# Mutating a helical minibinder against a putative pre-16S rRNA nuclease

Target, a putative pre-16S rRNA nuclease from Verrucomicrobiota: MNYLGIDWGEKRIGLAFADEIGIAMPLQAAVAASKKERMRHIAEMITQRRAQELVVGYPLNMDGSIGFKAKEVDVFIEELEKRFRLPIHRVDERLSSHSVEQGLRGQKKKPTRQSGEIDSRAAALILQDFIEERSIRSGL

Starting minibinder, 91 residues: QKRKEILDNLLFHLERFQRRLEEAPEKGDPKAFIRLILRFIIFMRVFFRFLRRMSREEKEYYREEILEIIRLMREIYRLARRFMAKRRRRQ

Folding the sequences together gives this model.
């Protein structure tokens, strides 16, 4: 199963990929200035990687309620549904973002804020969590 | 080159798993702990499946990366056993 992981942001969209090996790896983030160009980048990755399902981070409030950020992601997911006829899964982000920031702080090379590297690492963690949970549910 | 990228990301995800296990509350939900153990088992299966696809020459070329992953898996196993031992001592 080929998955594309997505960490949506207004200006930067983090991307990750996993195939049947089951290890999520970061891809180049969609950082183009226009919203249309960022969506086109996503479409190119879906085609190039032959993605079969999409996995999108869902930023719930810490108490588990749906906030304004999650509602923005819902709008983005609706656009994905209109453009691609692929299953789309929402994954709770509450723990993933903190882990990415801490891990990158310990790296010898620090990412630039414009590269989207942090966003794509977040997408990889989101995607990895989803794959592991799906494997547990299916009985391995 | 694709092999190295997979090994580097496998190590990255294992390091994250180790931190999650270290940070797991000792008084937390036992179901959450069991799910962490199941995730570790999945990582082990993924890693050995990946090794099986590598040639003998590739394994030798990436020997240090492979050994570092195995070392980390052993550390995680020891940590998981300590959590299991603490849980058994409770009624």
């Amino acid at each position: 199963m080929n998955y594309l992981g997505i960490d949506w942001g207004e200006k930067r969209i983090g991307l990750a990929f996993a195939d049947e090996i089951g290890i999520a790896m970061p891809l180049q983030a969609a950082v183009a200035a226009s919203k249309k160009e960022r969506m086109r980048h996503i479409a190119e990755m879906i085609t190039q990687r032959r993605a079969q399902e999409l996995v999108v981070g869902y930023p719930l409030n810490m108490d588990g309620s749906i906030g304004f950020k999650a509602k923005e992601v819902d709008v983005f997911i609706e656009e994905l549904e209109k453009r691609f006829r692929l299953p789309i899964h929402r994954v709770d982000e509450r723990l993933s973002s903190h882990s990415v920031e801490q891990g990158l702080r310990g790296q010898k090379k620090k990412p630039t804020r414009q590269s989207g590297e942090i966003d794509s690492r977040a997408a990889a963690l989101i995607l990895q969590d989803f794959i592991e949970e799906r494997s547990i549910r299916s009985g391995l | 080159q694709k092999r190295k990228e997979i090994l580097d990301n496998l190590l990255f995800h294992l390091e994250r798993f180790q931190r999650r296990l270290e940070e797991a509350p000792e008084k937390g939900d036992p179901k959450a702990f069991i799910r962490l153990i199941l995730r570790f088992i999945i990582f082990m299966r993924v890693f050995f499946r990946f090794l099986r696809r590598m040639s003998r020459e590739e394994k030798e070329y990436y020997r240090e990366e492979i050994l570092e992953i195995i070392r980390l898996m052993r550390e995680i196993y020891r940590l998981a056993r300590r959590f299991m031992a603490k849980r058994r001592r409770r009624q």

The site combined a target loop around Ile23 and Met25 with a helical face running from Arg121 to Ile136, which included the acidic Asp129, Glu132 and Glu133. Binder helices 1 and 2 lay across both parts, and helix 2 also reached target Leu140.

Nothing was measured: all structures were computed, and every effect on binding reflects a model's assessment of the predicted interface. Each mutant was made from, and compared with, the best design up to that point, called the parent. Mutations always refer to the binder.

## 1. Asn9Phe + Ile42Phe

This pair gave a predicted loss. On helix 1, Phe9 kept the contact with target Met25 and added Pro26, but could not form the hydrogen bond that Asn9 had made to target Arg121. Binder Phe12 also lost touch with that arginine. On helix 2, Phe42 exchanged target Ile136 and Leu140 for Ile131 and Glu132. The new ring contacts apparently did not repay what was lost, and the parent was kept.

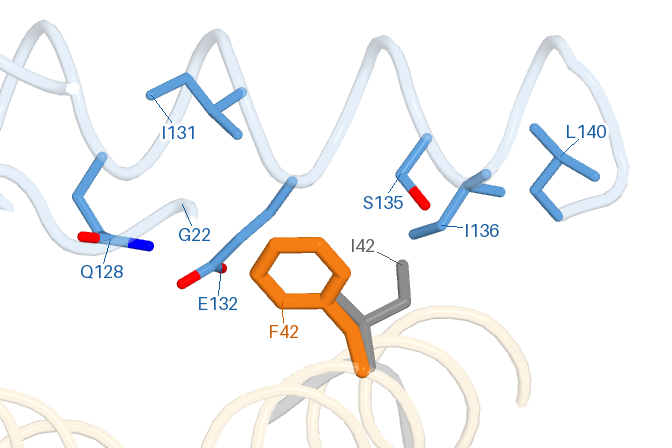
Ile42Phe near target Ile131, Glu132, Ser135 and Ile136, with the old side chain in gray, the new one in orange and target residues in blue. The close-ups each come from a single predicted structure, whose polar contacts are dashed; the text follows the consensus of the predictions, so the two can differ.

## 2. Glu5Tyr + His13Trp

The mutant was far less likely to bind, by the model, and was discarded. In the parent's helix 1, Glu5 had rested against target Met25, while His13 had hydrogen-bonded to the backbone of target Ala24 and leaned on Gln128. The mutant could not be placed reliably. Tryptophan may have been too bulky for the histidine's niche, although Tyr5 could also have contributed.

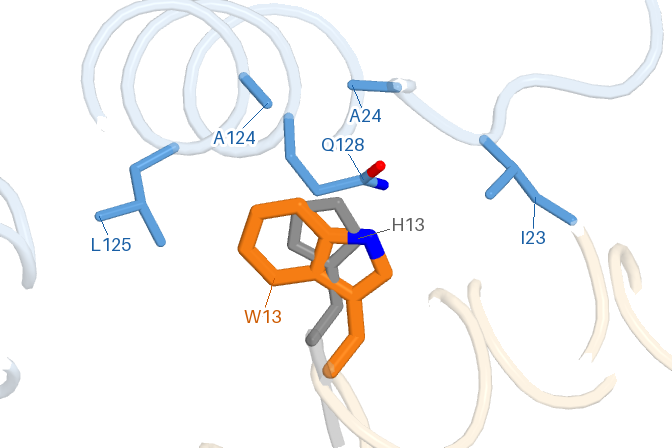
His13Trp with target Ile23, Ala24, Ala124, Leu125 and Gln128.

## 3. Arg19Ala + Arg20Tyr

These helix 1 mutations produced a large predicted loss and were dropped. Arg19 had only grazed target Ser99 and Gly103, whereas Arg20 had formed a salt bridge with target Asp129. Removing both charges may have reduced attraction to the acidic face, but without a dependable model of the complex the cause remained open.

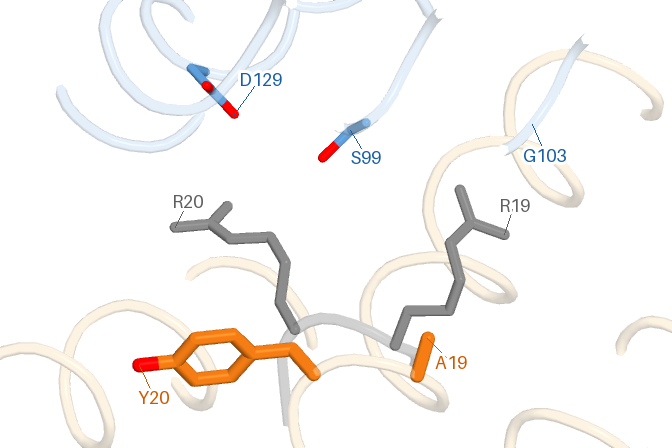
Arg19Ala + Arg20Tyr laid onto the parent's pose, with target Ser99, Gly103 and Asp129.

## 4. Arg39Lys + Arg45Lys

The double lysine mutant ranked lower, so the parent stood. From helix 2, Arg39 had formed salt bridges with target Asp129, Glu132 and Glu133; Lys39 retained only the one to Glu133. Lys45 made no lasting contact where Arg45 had lain against target Leu140, and binder Ile42 lost target Ile136. Lysine preserves the charge but lacks arginine's broad, flat end group, which may explain the reduced engagement.

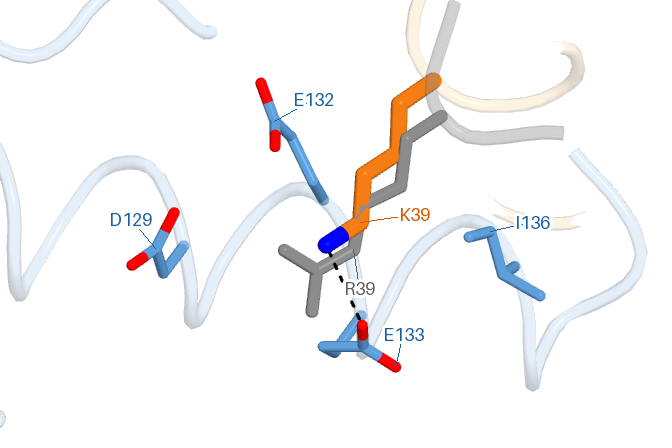
Arg39Lys with target Asp129, Glu132, Glu133 and Ile136.

## 5. Arg39Leu + Ile42Tyr

Predicted binding was essentially unchanged, and the mutant was not adopted. Leu39 gave up the arginine's salt bridges and instead lay against target Glu132 and Ile136. Binder Arg20 also lost its bridge to target Asp129. Tyr42 left target Ile136 and Leu140 but hydrogen-bonded to the backbone of Gly22, while binder Ile6 gained contact with target Ile21. These additions may have offset the missing charge pairs.

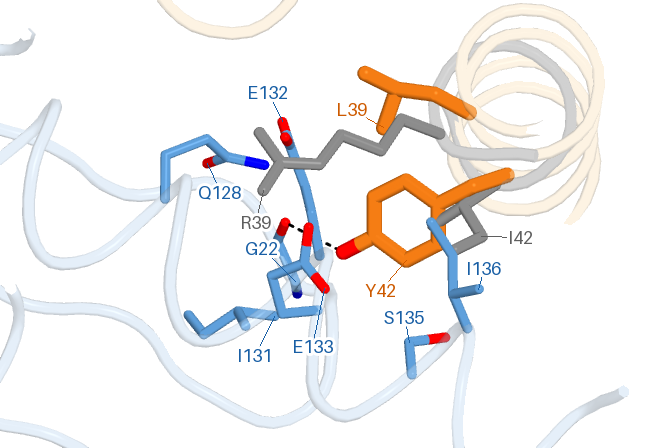
Arg39Leu + Ile42Tyr with target Gly22, Glu132, Glu133, Ser135 and Ile136.

## 6. Asn9Lys + Leu10Trp

This mutant was predicted to bind much worse and was set aside. Asn9 had touched target Met25 and hydrogen-bonded to Arg121, and Leu10 had sat against target Ile23. No credible binding arrangement emerged after mutation. Lysine could have been repelled by target Arg121, and tryptophan could have crowded the loop, but the two effects were not separable.

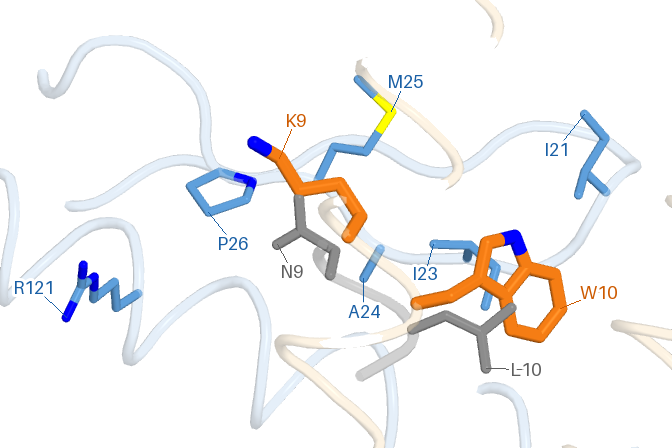
Asn9Lys + Leu10Trp with target Ile23, Ala24, Met25 and Arg121.

## 7. His13Tyr + Arg39Leu

The pair ranked far lower and was rejected. It removed both the histidine that bonded to the backbone of target Ala24 and the arginine facing the acidic patch, leaving the binder's placement uncertain. Leu39 had been tolerated in mutant 5, so suspicion fell on Tyr13, another enlarged ring at that position. However, Leu39 might have depended on the accompanying Tyr42.

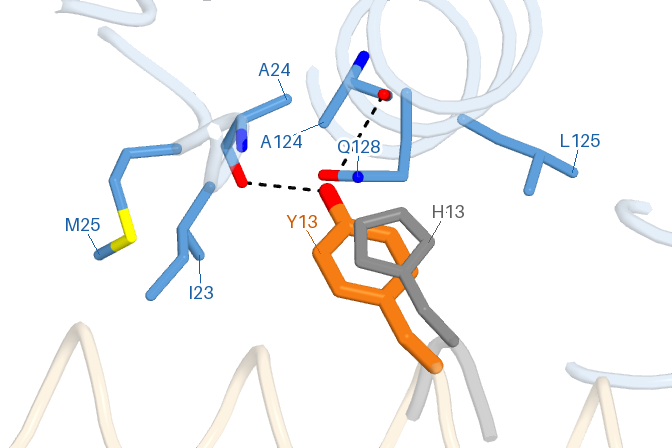
His13Tyr with target Ala24, Ala124, Leu125 and Gln128.

## 8. Leu10Ile + Arg20His

These helix 1 mutations gave a predicted gain, and the mutant became the parent. Ile10 preserved the hydrophobic contact with target Ile23. His20 gave up the salt bridge to target Asp129 and only brushed Ser99, while binder Arg16 acquired a bridge to target Glu132. Binder Asn9 lost its hydrogen bond to target Arg121, and Arg16 its contact with target Leu125. Removing a neighboring positive charge may have let Arg16 settle between the acids, but the contacts did not clearly explain the gain or show which mutation produced it.

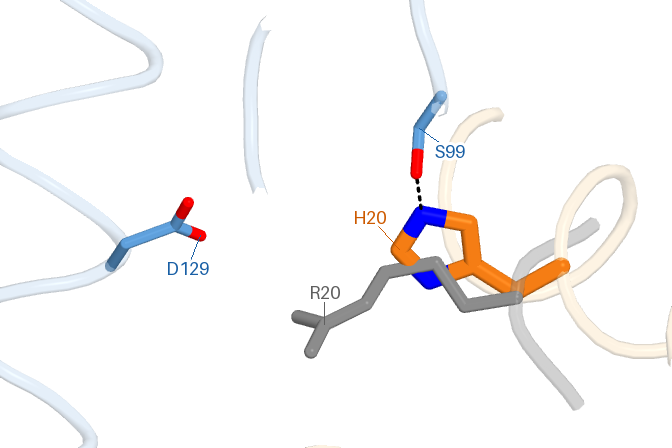
Arg20His with target Ser99 and Asp129.

## 9. Glu5Ser + Leu51Phe

The mutant ranked level with the parent and was not carried forward. Ser5, like Glu5 in this parent, only skimmed target Met25, and neither side chain at position 51 of helix 2 engaged the target consistently. Binder Arg16 lost its bridge to target Asp129 without an evident net cost. Both mutated positions appeared peripheral.

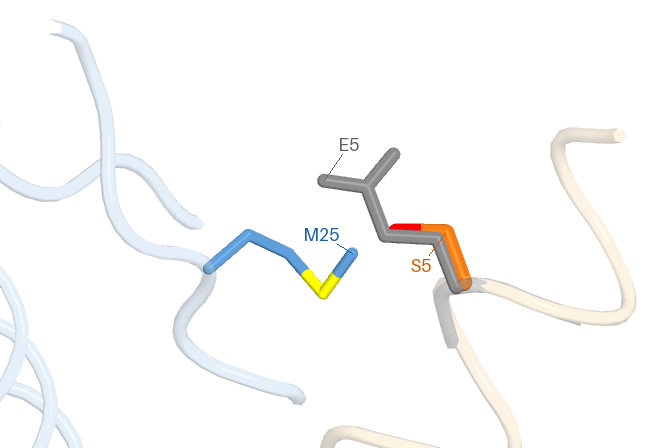
Glu5Ser beside target Met25.

## 10. Lys2Ile + Ile42Val

By the model, this mutant was less likely to bind, and the parent was retained. Position 2, at the start of helix 1, had no stable contact in either form. The shorter Val42 kept target Ser135 and touched Glu132 but no longer reached Ile136. Helix 1 contacts also changed: the hydrogen bond to the backbone of target Ala24 passed from binder His13 to Asn9, and binder Arg16 lost its bridge to target Glu132. Poorer filling at position 42 may have unsettled the wider interface.

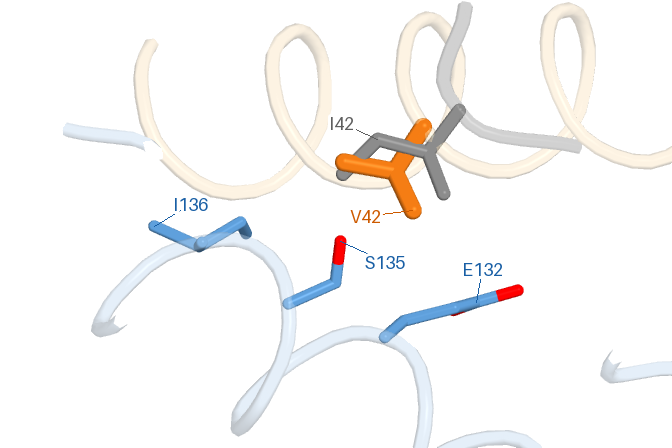
Ile42Val with target Glu132, Ser135 and Ile136.

## 11. Arg16Leu + Leu38Asn

A large predicted loss ruled this mutant out. Arg16 had paired with target Asp129 and Glu132, and Leu38 on helix 2 had covered target Ile136. The model found no convincing placement once a nonpolar residue faced the acids and a polar one faced the isoleucine. Either mismatch could have been responsible.

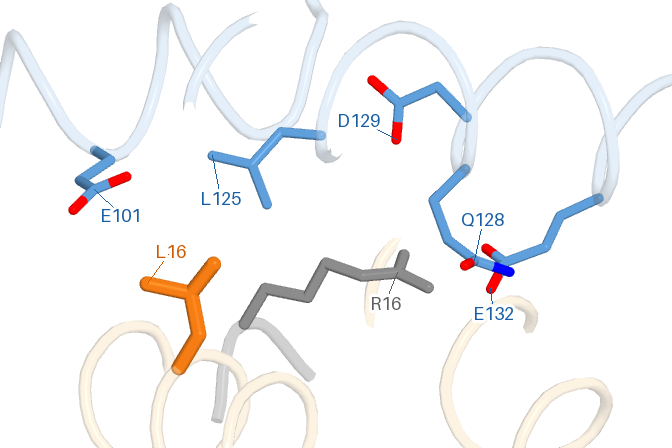
Arg16Leu with target Leu125, Gln128, Asp129 and Glu132.

## 12. Lys2Arg + Arg39Tyr

The mutant was predicted to bind far worse and was not kept. Arg2 formed a new salt bridge with target Asp19. Tyr39 stayed against target Glu132 and Ile136 and hydrogen-bonded to Glu133, but the arginine's bridges to target Asp129 and Glu132 were gone. Because Leu39 had once been tolerated, lost charge was probably not the whole explanation; the rigid ring may also have fitted poorly.

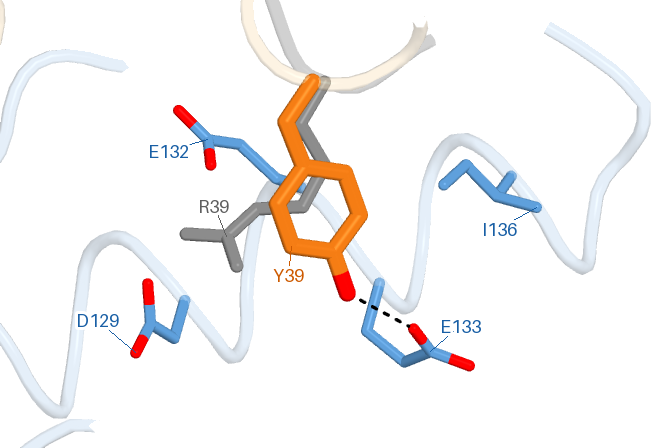
Arg39Tyr with target Asp129, Glu132, Glu133 and Ile136.

## 13. Ile10Met + Phe17Met

The two helix 1 methionines made little predicted difference, so the parent remained. Met10 maintained the contact with target Ile23, and Met17 lost the phenylalanine's marginal contact with target Glu132. Elsewhere, gains such as binder Ile6 against target Ile21 accompanied losses such as binder Phe43 against target Gln128. Position 10 appeared to accept various aliphatic side chains of moderate size.

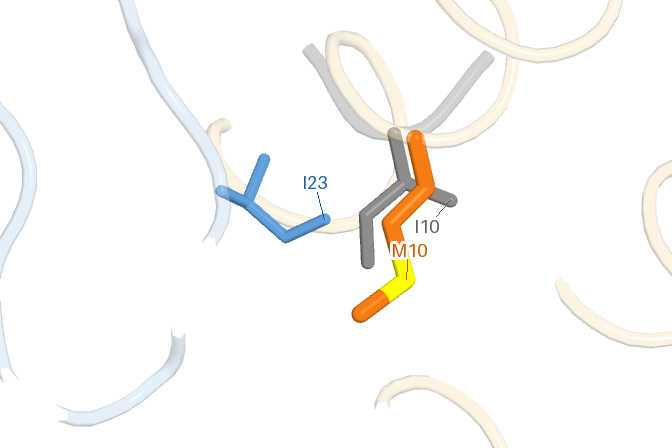
Ile10Met beside target Ile23.

## 14. Arg45Tyr + Val46Phe

This helix 2 pair was predicted to bind better and became the new parent. Arg45 had hydrogen-bonded to the backbone of target Leu140, whereas Tyr45 rested against that residue. Val46 had touched target Ile23; the larger Phe46 spanned target Gly22 and Ile131. Binder Arg49 gained a hydrogen bond to the backbone of target Glu20, and binder Arg35 added packing against target Glu133. The rings plausibly filled nonpolar space between the target's loop and helix, though neither was tested alone.

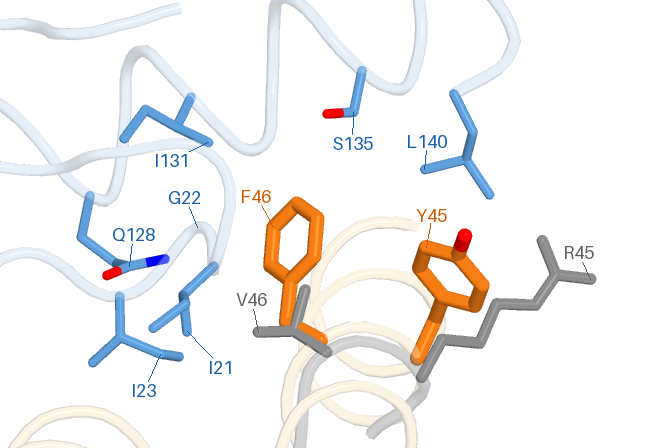
Arg45Tyr + Val46Phe with target Gly22, Ile23, Ile131 and Leu140.

## 15. Lys2Asp + Glu15Arg

These charge reversals on helix 1 left the ranking about the same and were not retained. Neither position held a persistent contact with the target before or after mutation, which probably explained the tolerance.

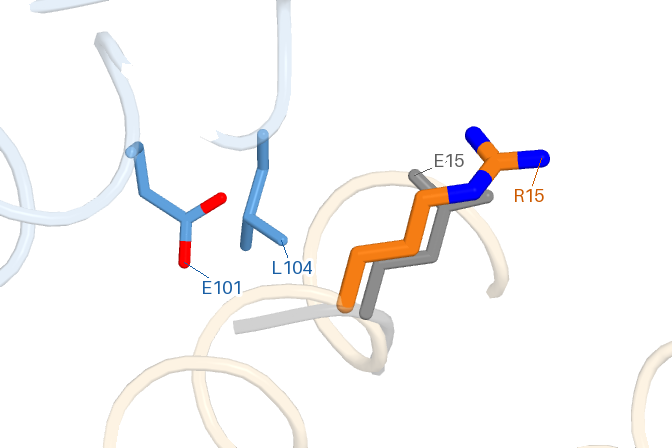
Glu15Arg with target Glu101 and Leu104.

## 16. Lys2Asp + His13Arg

The mutant ranked lower and did not replace the parent. Asp2 again stayed clear of the target and had been tolerated in mutant 15, which pointed to Arg13. The arginine formed salt bridges with target Asp129 and Glu132 but abandoned the histidine's hydrogen bond to target Ala24 and its contacts with Ala124 and Leu125. Although binder Asn9 took over the hydrogen bond, Phe12 lost target Arg121 and Leu125, and Arg16 lost target Asp129. Arg13 seemed to compete with an existing charge pair while vacating a well-fitted niche.

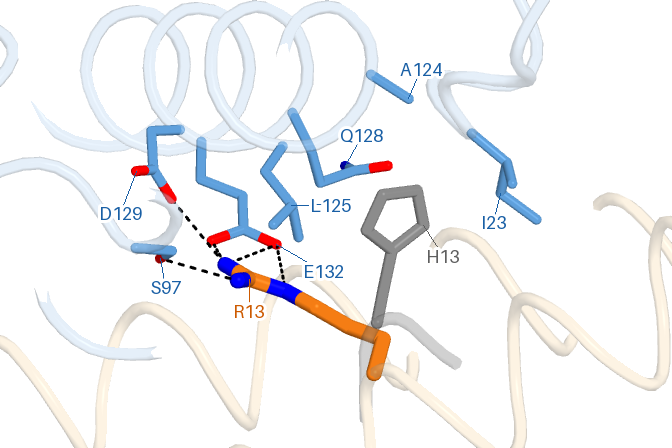
His13Arg with target Ala124, Leu125, Gln128, Asp129 and Glu132.

## Final design and what the predictions favored

The best design was mutant 14, carrying Leu10Ile + Arg20His + Arg45Tyr + Val46Phe. It was predicted to bind far better than the starting design, with a confidently modelled interface.

Final sequence: QKRKEILDNILFHLERFQRHLEEAPEKGDPKAFIRLILRFIIFMYFFFRFLRRMSREEKEYYREEILEIIRLMREIYRLARRFMAKRRRRQ

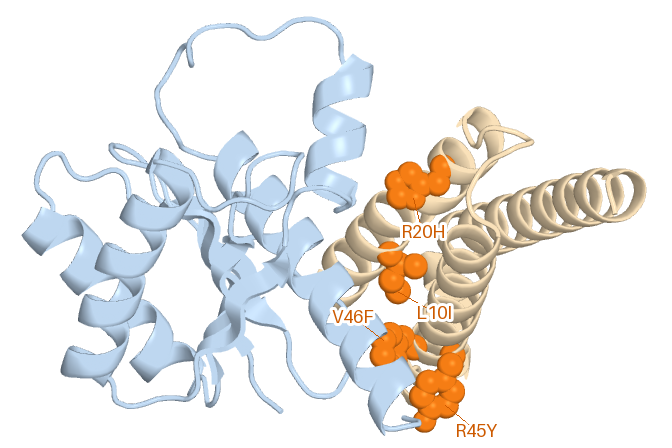
The final complex, with the target in pale blue, the binder in pale orange and side chains differing from the start as orange spheres.

On helix 1, the predictions favored histidine at position 13, bonded to the backbone of target Ala24 and nestled against Ala124, Leu125 and Gln128. Around it, binder Ile6 and Asn9 met target Met25, a medium aliphatic residue at position 10 covered target Ile23, and Phe12 lay against target Arg121 and Leu125. Arginines at binder positions 16 and 39 suited target Asp129 and Glu132, with Arg35 serving target Glu133. Position 20 did not need arginine, and its histidine ended up against target Val100.

On helix 2, the model favored nonpolar cover: Leu38 and Ile42 over target Ile136, Phe43 against target Ile23 and Gln128, Tyr45 against target Leu140, and Phe46 across target Gly22 and Ile131. Binder Arg49, Phe50 and Arg53 engaged the loop at target Glu20 and Ile21.

Although every mutation was tested in a pair, the predictions argued against larger side chains at position 13, lysine or tyrosine at 39, and valine or phenylalanine at 42. They also disfavored Asn9Lys + Leu10Trp, Arg19Ala + Arg20Tyr and Arg16Leu + Leu38Asn. New salt bridges did not by themselves secure a predicted gain, and changes confined to the periphery offered none.